Nanobody substitutions against a bacterial ABM domain protein

The target was a bacterial protein containing an ABM domain, and the sequence used may be just one domain of it. Its site was mostly helical, mixing small hydrophobic side chains with polar and acidic ones.

Target sequence: MFENLRYGFTKANNWGNMIIVTAVLSFETEADRNAAVAATAQVQKATRDEEPGCLAYCFAADPSEPNHIQVYELWTDPESLAAHFDHPNYAAMVEILHNCSGYLASDNRLYIADDRGPVYGEGGKFRFDAVSDHQPSE

Starting nanobody: QVQLVESGGGLVQAGGSLRLSCAASGFTQKEVLMAWYRQAPGKEREWVAAITVVSGIIKYADSVKGRFTISRDNAKNTVYLQMNSLKPEDTAVYYCYVLTQDEYWGQGTQVTVSA

This is the structural model for those sequences.
């Protein structure tokens, strides 16, 4: 058991290391996009169910841009995301997407994120202070 | 009708080798990936090795890297697992797995590695 002498002085924290992945996948036609959603559905479920540190994983049809898939992923830490890239589920996703008709592009981003909790607090009010606080310099 | 026929399991002493086979047939959708999973008594099923059908991308679990080799015979639609330097902790039921848009599982074959 480690000494807690450094309580309050530690620089490490968990909430600064979460990873969000977003992407927009583009396809030539709505039919091509729909086929890709269908072809990946089971692997998306497998990723959520099997992989430690996967908090969210969804490749969804955009309801207003018929040629687009909107991607949202949330990972507990960078190591969980790295393990995902070594996992058979990732290899399967790559294989499916490379074999899909009409796949044009992926516009993807990584974000390091702090979880500030729910959007709404007491009385259902937006928690503006949770995201707008003037933070001390580190 | 989709069929996965596994063979090659058995009892072997530590340090020995076994070769598992899984012959796959009856698919109407494109096969994406073939893999081996295993489940030891009282444990969750875990992936061991995988190969993608078109691109040939291969992945191994860390616990088997350097000891196990997955391969595929395209003409026979058969996936193999060569297991070398077997350890007692490799004892499990080994399942063939094939992914299309759906998941398909073999019945499992027992591998037992004695000390």
């Amino acid at each position: 058991m480690f000494e807690n002498l450094r309580y309050g002085f530690t620089k490490a924290n968990n909430w600064g290391n979460m990873i969000i992945v977003t992407a927009v996948l583009s396809f030539e036609t709505e039919a091509d996009r729909n086929a890709a959603v269908a072809a990946t559905a089971q692997v998306q479920k497998a990723t959520r169910d099997e992989e430690p540190g996967c908090l969210a994983y969804c490749f969804a049809a955009d309801p207003s841009e018929p040629n687009h898939i909107q991607v949202y992923e949330l990972w507990t830490d960078p190591e969980s995301l790295a393990a995902h890239f070594d996992h058979p589920n990732y290899a399967a996703m790559v294989e499916i997407l490379h074999n899909c008709s009409g796949y044009l592009a992926s516009d993807n981003r990584l974000y390091i994120a702090d979880d500030r909790g729910p959007v709404y607090g007491e009385g259902g009010k937006f928690r503006f202070d949770a995201v707008s606080d003037h933070q001390p310099s580190e | 009708q989709v069929q996965l026929v596994e063979s090659g399991g058995g009892l072997v002493q530590a340090g020995g080798s076994l070769r598992l086979s899984c012959a796959a047939s009856g698919f109407t959708q494109k096969e994406v990936l073939m893999a081996w999973y295993r489940q030891a008594p009282g444990k969750e099923r875990e992936w061991v090795a995988a190969i993608t059908v078109v691109s040939g991308i291969i992945k191994y679990a860390d616990s088997v890297k350097g000891r196990f080799t997955i391969s595929r015979d395209n003409a026979k639609n058969t996936v193999y697992l060569q297991m070398n330097s077997l350890k007692p902790e490799d004892t499990a039921v080994y399942y063939c797995y094939v992914l299309t848009q759906d998941e398909y599982w073999g019945q499992g074959t027992q591998v037992t590695v004695s000390a």

Numbering runs sequentially along each chain, not by an antibody scheme. All structures and outcomes here were computed, and none was measured.

In the starting model, the binder's CDR1, CDR2 and framework Trp47 met the target between Phe85 and Ile96, while CDR3 reached the target's Ala39, Gln42 and Val43. Every substitution was made in the binder, and each mutant was compared with the running best, initially the starting design.

1. L33Y was predicted to weaken binding greatly. Leu33, in CDR1, had rested against the target's Pro88 and Ala92, but the mutant could not be placed with confidence. Tyrosine's long, rigid ring probably fitted this small nonpolar patch poorly.

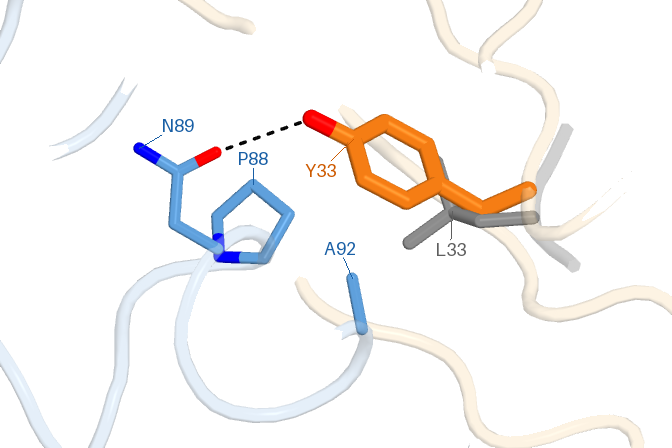
L33Y beside Pro88, Asn89 and Ala92, with the old side chain gray, the new one orange and target residues blue. Each close-up shows one of several predicted models, with close polar atoms joined by dashes; the text counts only contacts that most of the models share.

2. T52S, V54T and S55D together ranked far worse, with no reliable pose. These CDR2 positions had converged on the target's Glu95: Thr52 lay against it and Ala91, Val54 touched it and made a backbone hydrogen bond, and Ser55 bonded through both backbone and side chain. Aspartate might repel that carboxylate, but this mutant could not separate the three effects.

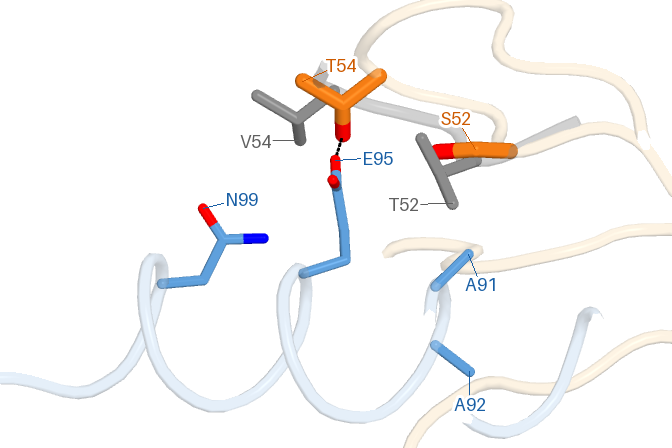
V54T and T52S with the target's Ala91, Ala92, Glu95 and Asn99.

3. A50D was expected to be a much weaker binder. Ala50 of CDR2 had set its methyl group against the target's Pro88, and with aspartate no convincing complex emerged. Burying a carboxylate against a proline ring would cost it water without supplying a polar partner.

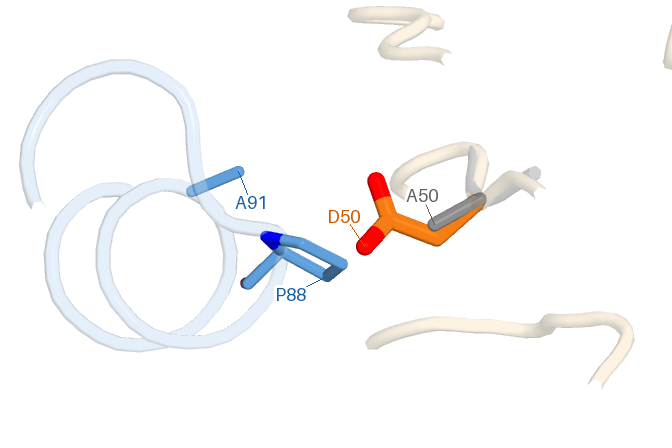
A50D laid onto the earlier design's pose, with the target's Pro88 and Ala91.

4. V32D, L33G and S55T were far inferior by the score, and the binding mode became uncertain. In CDR1, Val32 had contacted the target's Ala92, Glu95 and Ile96, so aspartate brought negative charge toward an acid. Glycine removed the side chain covering Pro88, and threonine added a branch to a Glu95 hydrogen-bond partner. Any of these could have contributed.

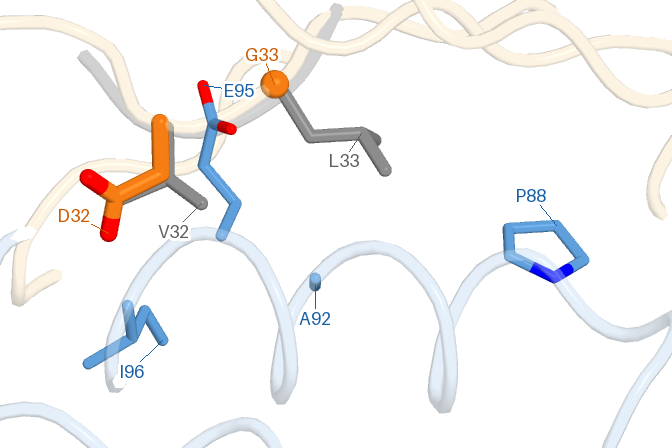
V32D and L33G laid onto the earlier pose, with the target's Pro88, Ala92, Glu95 and Ile96.

5. L33V ranked worse. Valine still touched the target's Ala92 but no longer reached Pro88, and the binder's Lys59 lost its contact with Ala91. Hydrophobicity alone was apparently insufficient, and leucine's extra length seemed to matter.

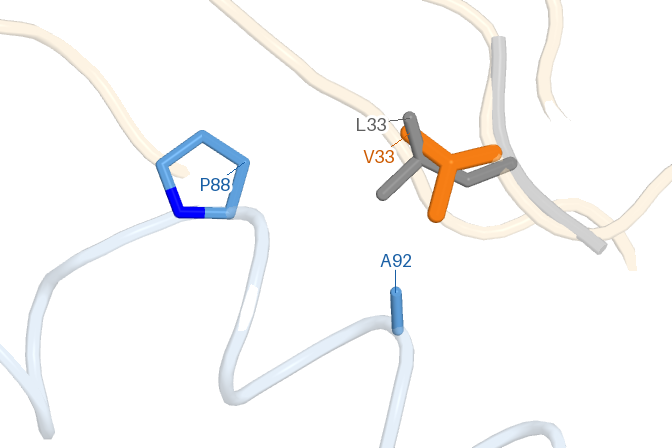
L33V with the target's Pro88 and Ala92.

6. T52S alone was predicted to be strongly deleterious, leaving no trustworthy pose. Serine kept the hydroxyl but lacked threonine's methyl group, which may have filled space against the target's Ala91 and Glu95 or steadied CDR2. This substitution could by itself account for the result of mutant 2.

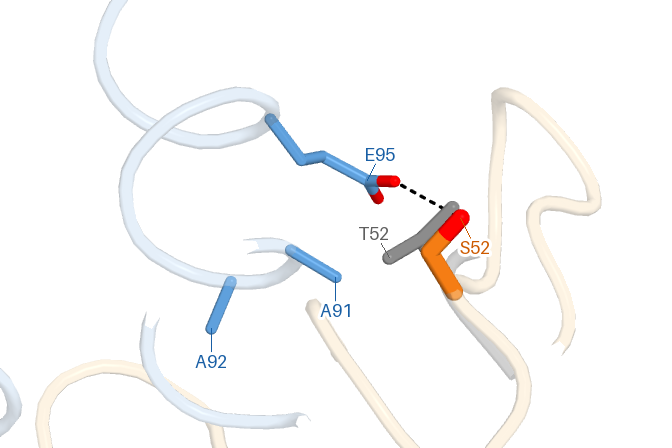
T52S with the target's Ala91, Ala92 and Glu95.

7. L99E, Q101E and E103Q, all in CDR3, ranked far worse, and the nanobody found no settled position. Leu99 had leaned on the target's Gln42 and Val43, Gln101 had touched Ala39, and Glu103 had hydrogen-bonded to Gln42 while lying near the like-charged Glu50. Removing that charge might have seemed helpful, but any benefit was hidden, perhaps by the cost of turning a hydrophobic contact into an acid.

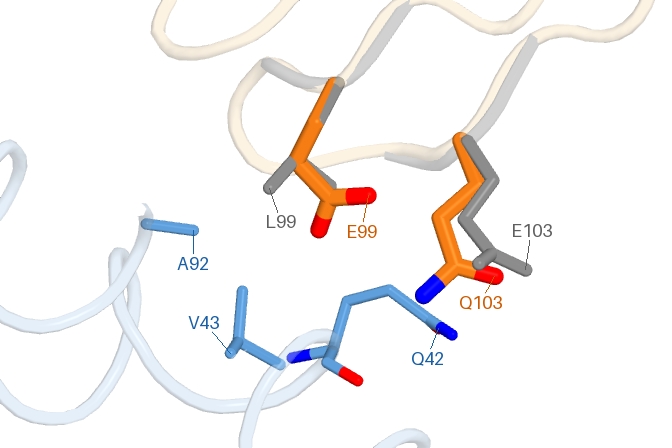
E103Q and L99E laid onto the earlier pose, with the target's Gln42, Val43 and Ala92.

8. A50M was predicted to weaken binding sharply, and no dependable complex was found. Methionine is nonpolar, yet it fared as poorly as aspartate had. Both are larger than alanine, which suggested that room beside the target's Pro88 was the main constraint.

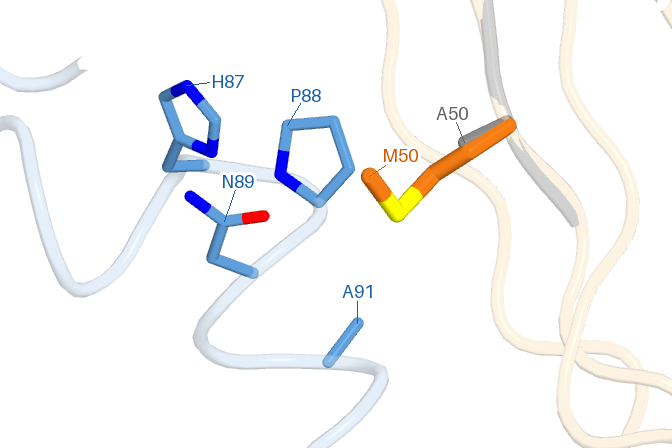
A50M laid onto the earlier pose, with the target's His87, Pro88, Asn89 and Ala91.

9. L33G alone was far inferior by the score, without a credible pose. Glycine offered no side chain to the target's Pro88 and Ala92 and may have loosened the loop, which would suffice to explain mutant 4. With tyrosine apparently too large and valine too short, leucine looked well matched.

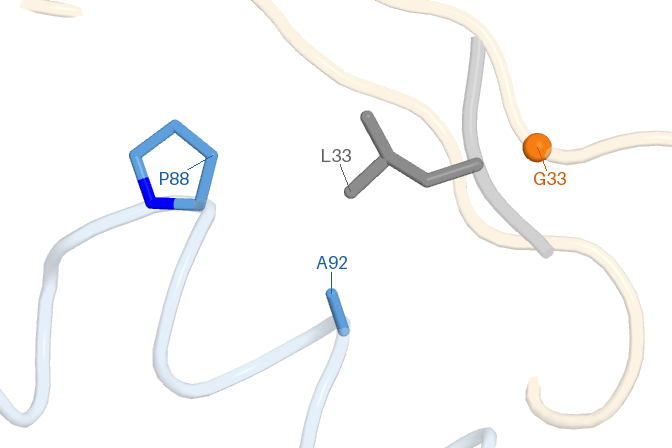
L33G laid onto the earlier pose, with the target's Pro88 and Ala92.

10. Q101E was predicted to be neutral and was not kept. Glutamate touched the target's Ala39 just as the similarly shaped glutamine had. The loss in mutant 7 therefore probably arose from L99E, E103Q or the combination.

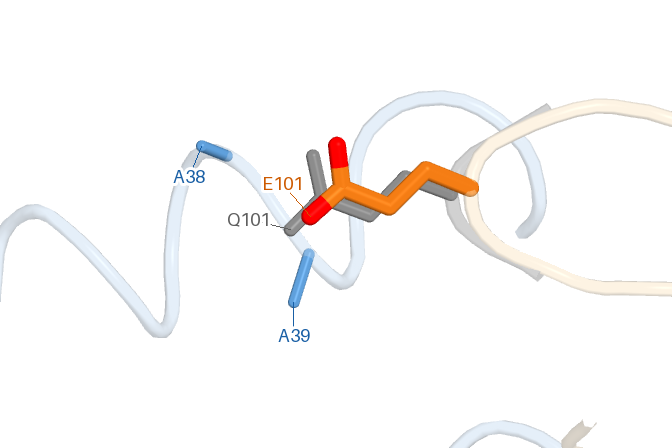
Q101E with the target's Ala38 and Ala39.

11. V54R was predicted to strengthen binding, and this mutant became the running best. Arginine gave up valine's packing against the target's Glu95, kept the backbone hydrogen bond to it, and gained a hydrogen bond to Asn99. The long polar side chain probably helped by reaching a partner farther along the helix. No salt bridge to Glu95 was seen.

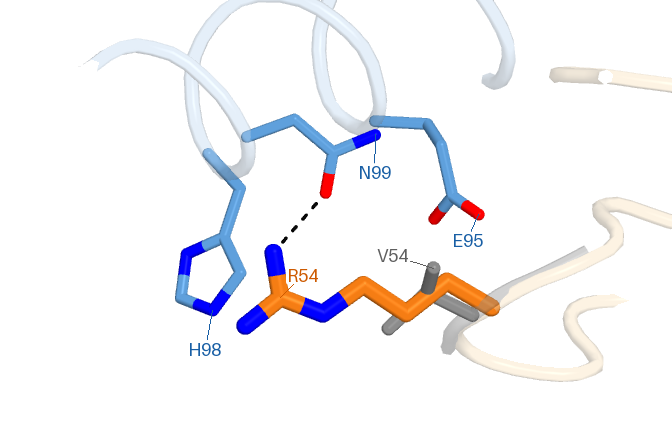
V54R with the target's Glu95, His98 and Asn99.

12. T52R, R54N and Q101L were expected to give a much weaker binder than the new running best, and no pose was well supported. Arginine probably crowded the spot where Thr52 met the target's Ala91 and Glu95, and asparagine may have been too short to reach Asn99. Leucine also replaced the glutamine beside Ala39, so no single cause could be assigned.

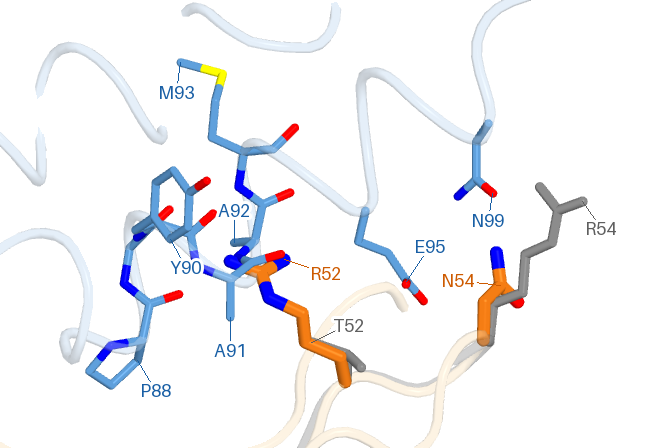
T52R and R54N laid onto the earlier pose, with target residues including Ala91, Glu95 and Asn99.

13. Q29E, E31L and V32I, all in CDR1, were superior by the score and were carried forward alongside V54R. Positions 29 and 31 had no consistent target contact before or after. Ile32 stayed against the target's Glu95 and Ile96 but left Ala92. Elsewhere, the binder's Ile57 gained Ala91, while its Leu99 lost Val43 and its Gln101 lost Ala39. These shifts did not clearly explain the gain, and no one substitution could be credited.

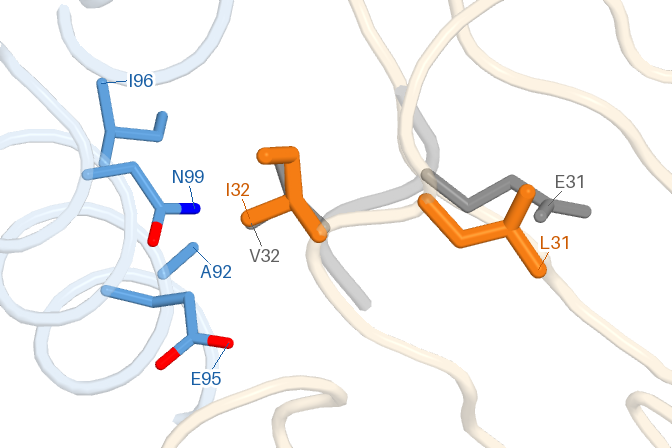
V32I and E31L with the target's Ala92, Glu95, Ile96 and Asn99.

14. S55N, I57P and E103W ranked far worse than that running best, with the complex left unresolved. Asparagine may have disturbed Ser55's hydrogen bonds to the target's Glu95. Proline replaced a CDR2 isoleucine lying on Ala91 and Val94 and could have bent the backbone, while tryptophan put a bulky ring where Glu103 had bonded to Gln42. Their separate costs remained unknown.

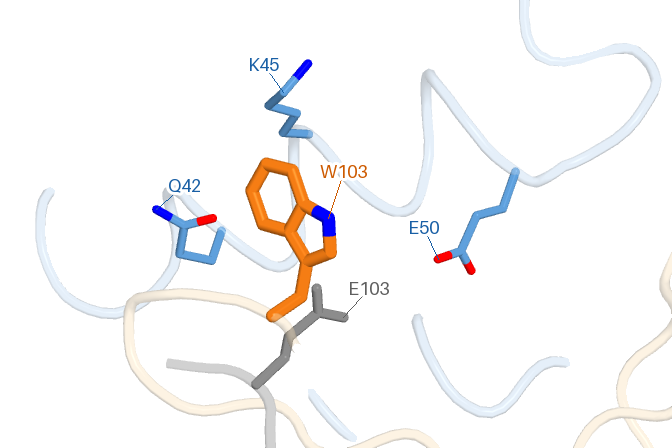
E103W with the target's Gln42, Lys45 and Glu50.

15. L33P, V53I and R54K were predicted to be highly deleterious and yielded no confident placement. Proline removed the leucine covering the target's Pro88 and Ala92, a likely cause given the earlier results there. However, isoleucine might have shifted Val53's backbone hydrogen bond to Glu95, and lysine might not have reproduced arginine's bond to Asn99.

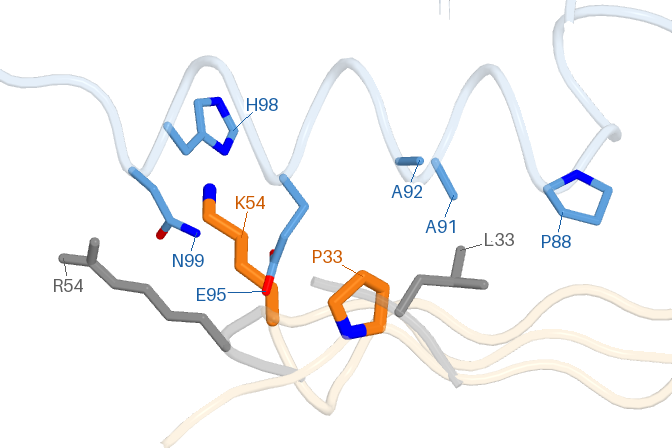
R54K and L33P laid onto the earlier pose, with target residues including Pro88, Ala92, Glu95 and Asn99.

The best design overall was mutant 13, carrying Q29E, E31L, V32I and V54R. It ranked far better than the start, though its predicted interface was only moderately confident.

Final nanobody: QVQLVESGGGLVQAGGSLRLSCAASGFTEKLILMAWYRQAPGKEREWVAAITVRSGIIKYADSVKGRFTISRDNAKNTVYLQMNSLKPEDTAVYYCYVLTQDEYWGQGTQVTVSA

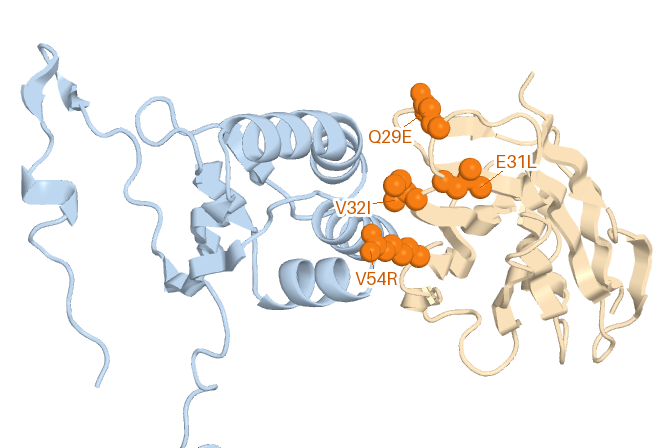
The final complex, with the target pale blue, the binder pale orange and side chains that differ from the start as orange spheres.

The predictions favored a close, largely nonpolar fit over the target's Pro88, Ala91 and Ala92: leucine at binder position 33, a small alanine at 50 and threonine at 52. Around these, the binder's Trp47 covered His87 and Pro88, Ile32 met Ile96, Ile57 met Val94, and Lys59 bonded to the Phe85 backbone. The target's Glu95 was the polar hub, held by the backbone of binder residues 53 to 55 and the Ser55 hydroxyl, with arginine favored at 54, where it reached Asn99. In CDR3, Glu103 retained its bond to Gln42, and position 101 tolerated either glutamine or glutamate.

The clearest things to avoid, by these predictions, were enlarging Ala50, trimming Thr52, and shrinking Leu33 or making it aromatic. New acids near the target's Glu95 or Val43 also looked unfavorable, though they were tried only alongside other substitutions.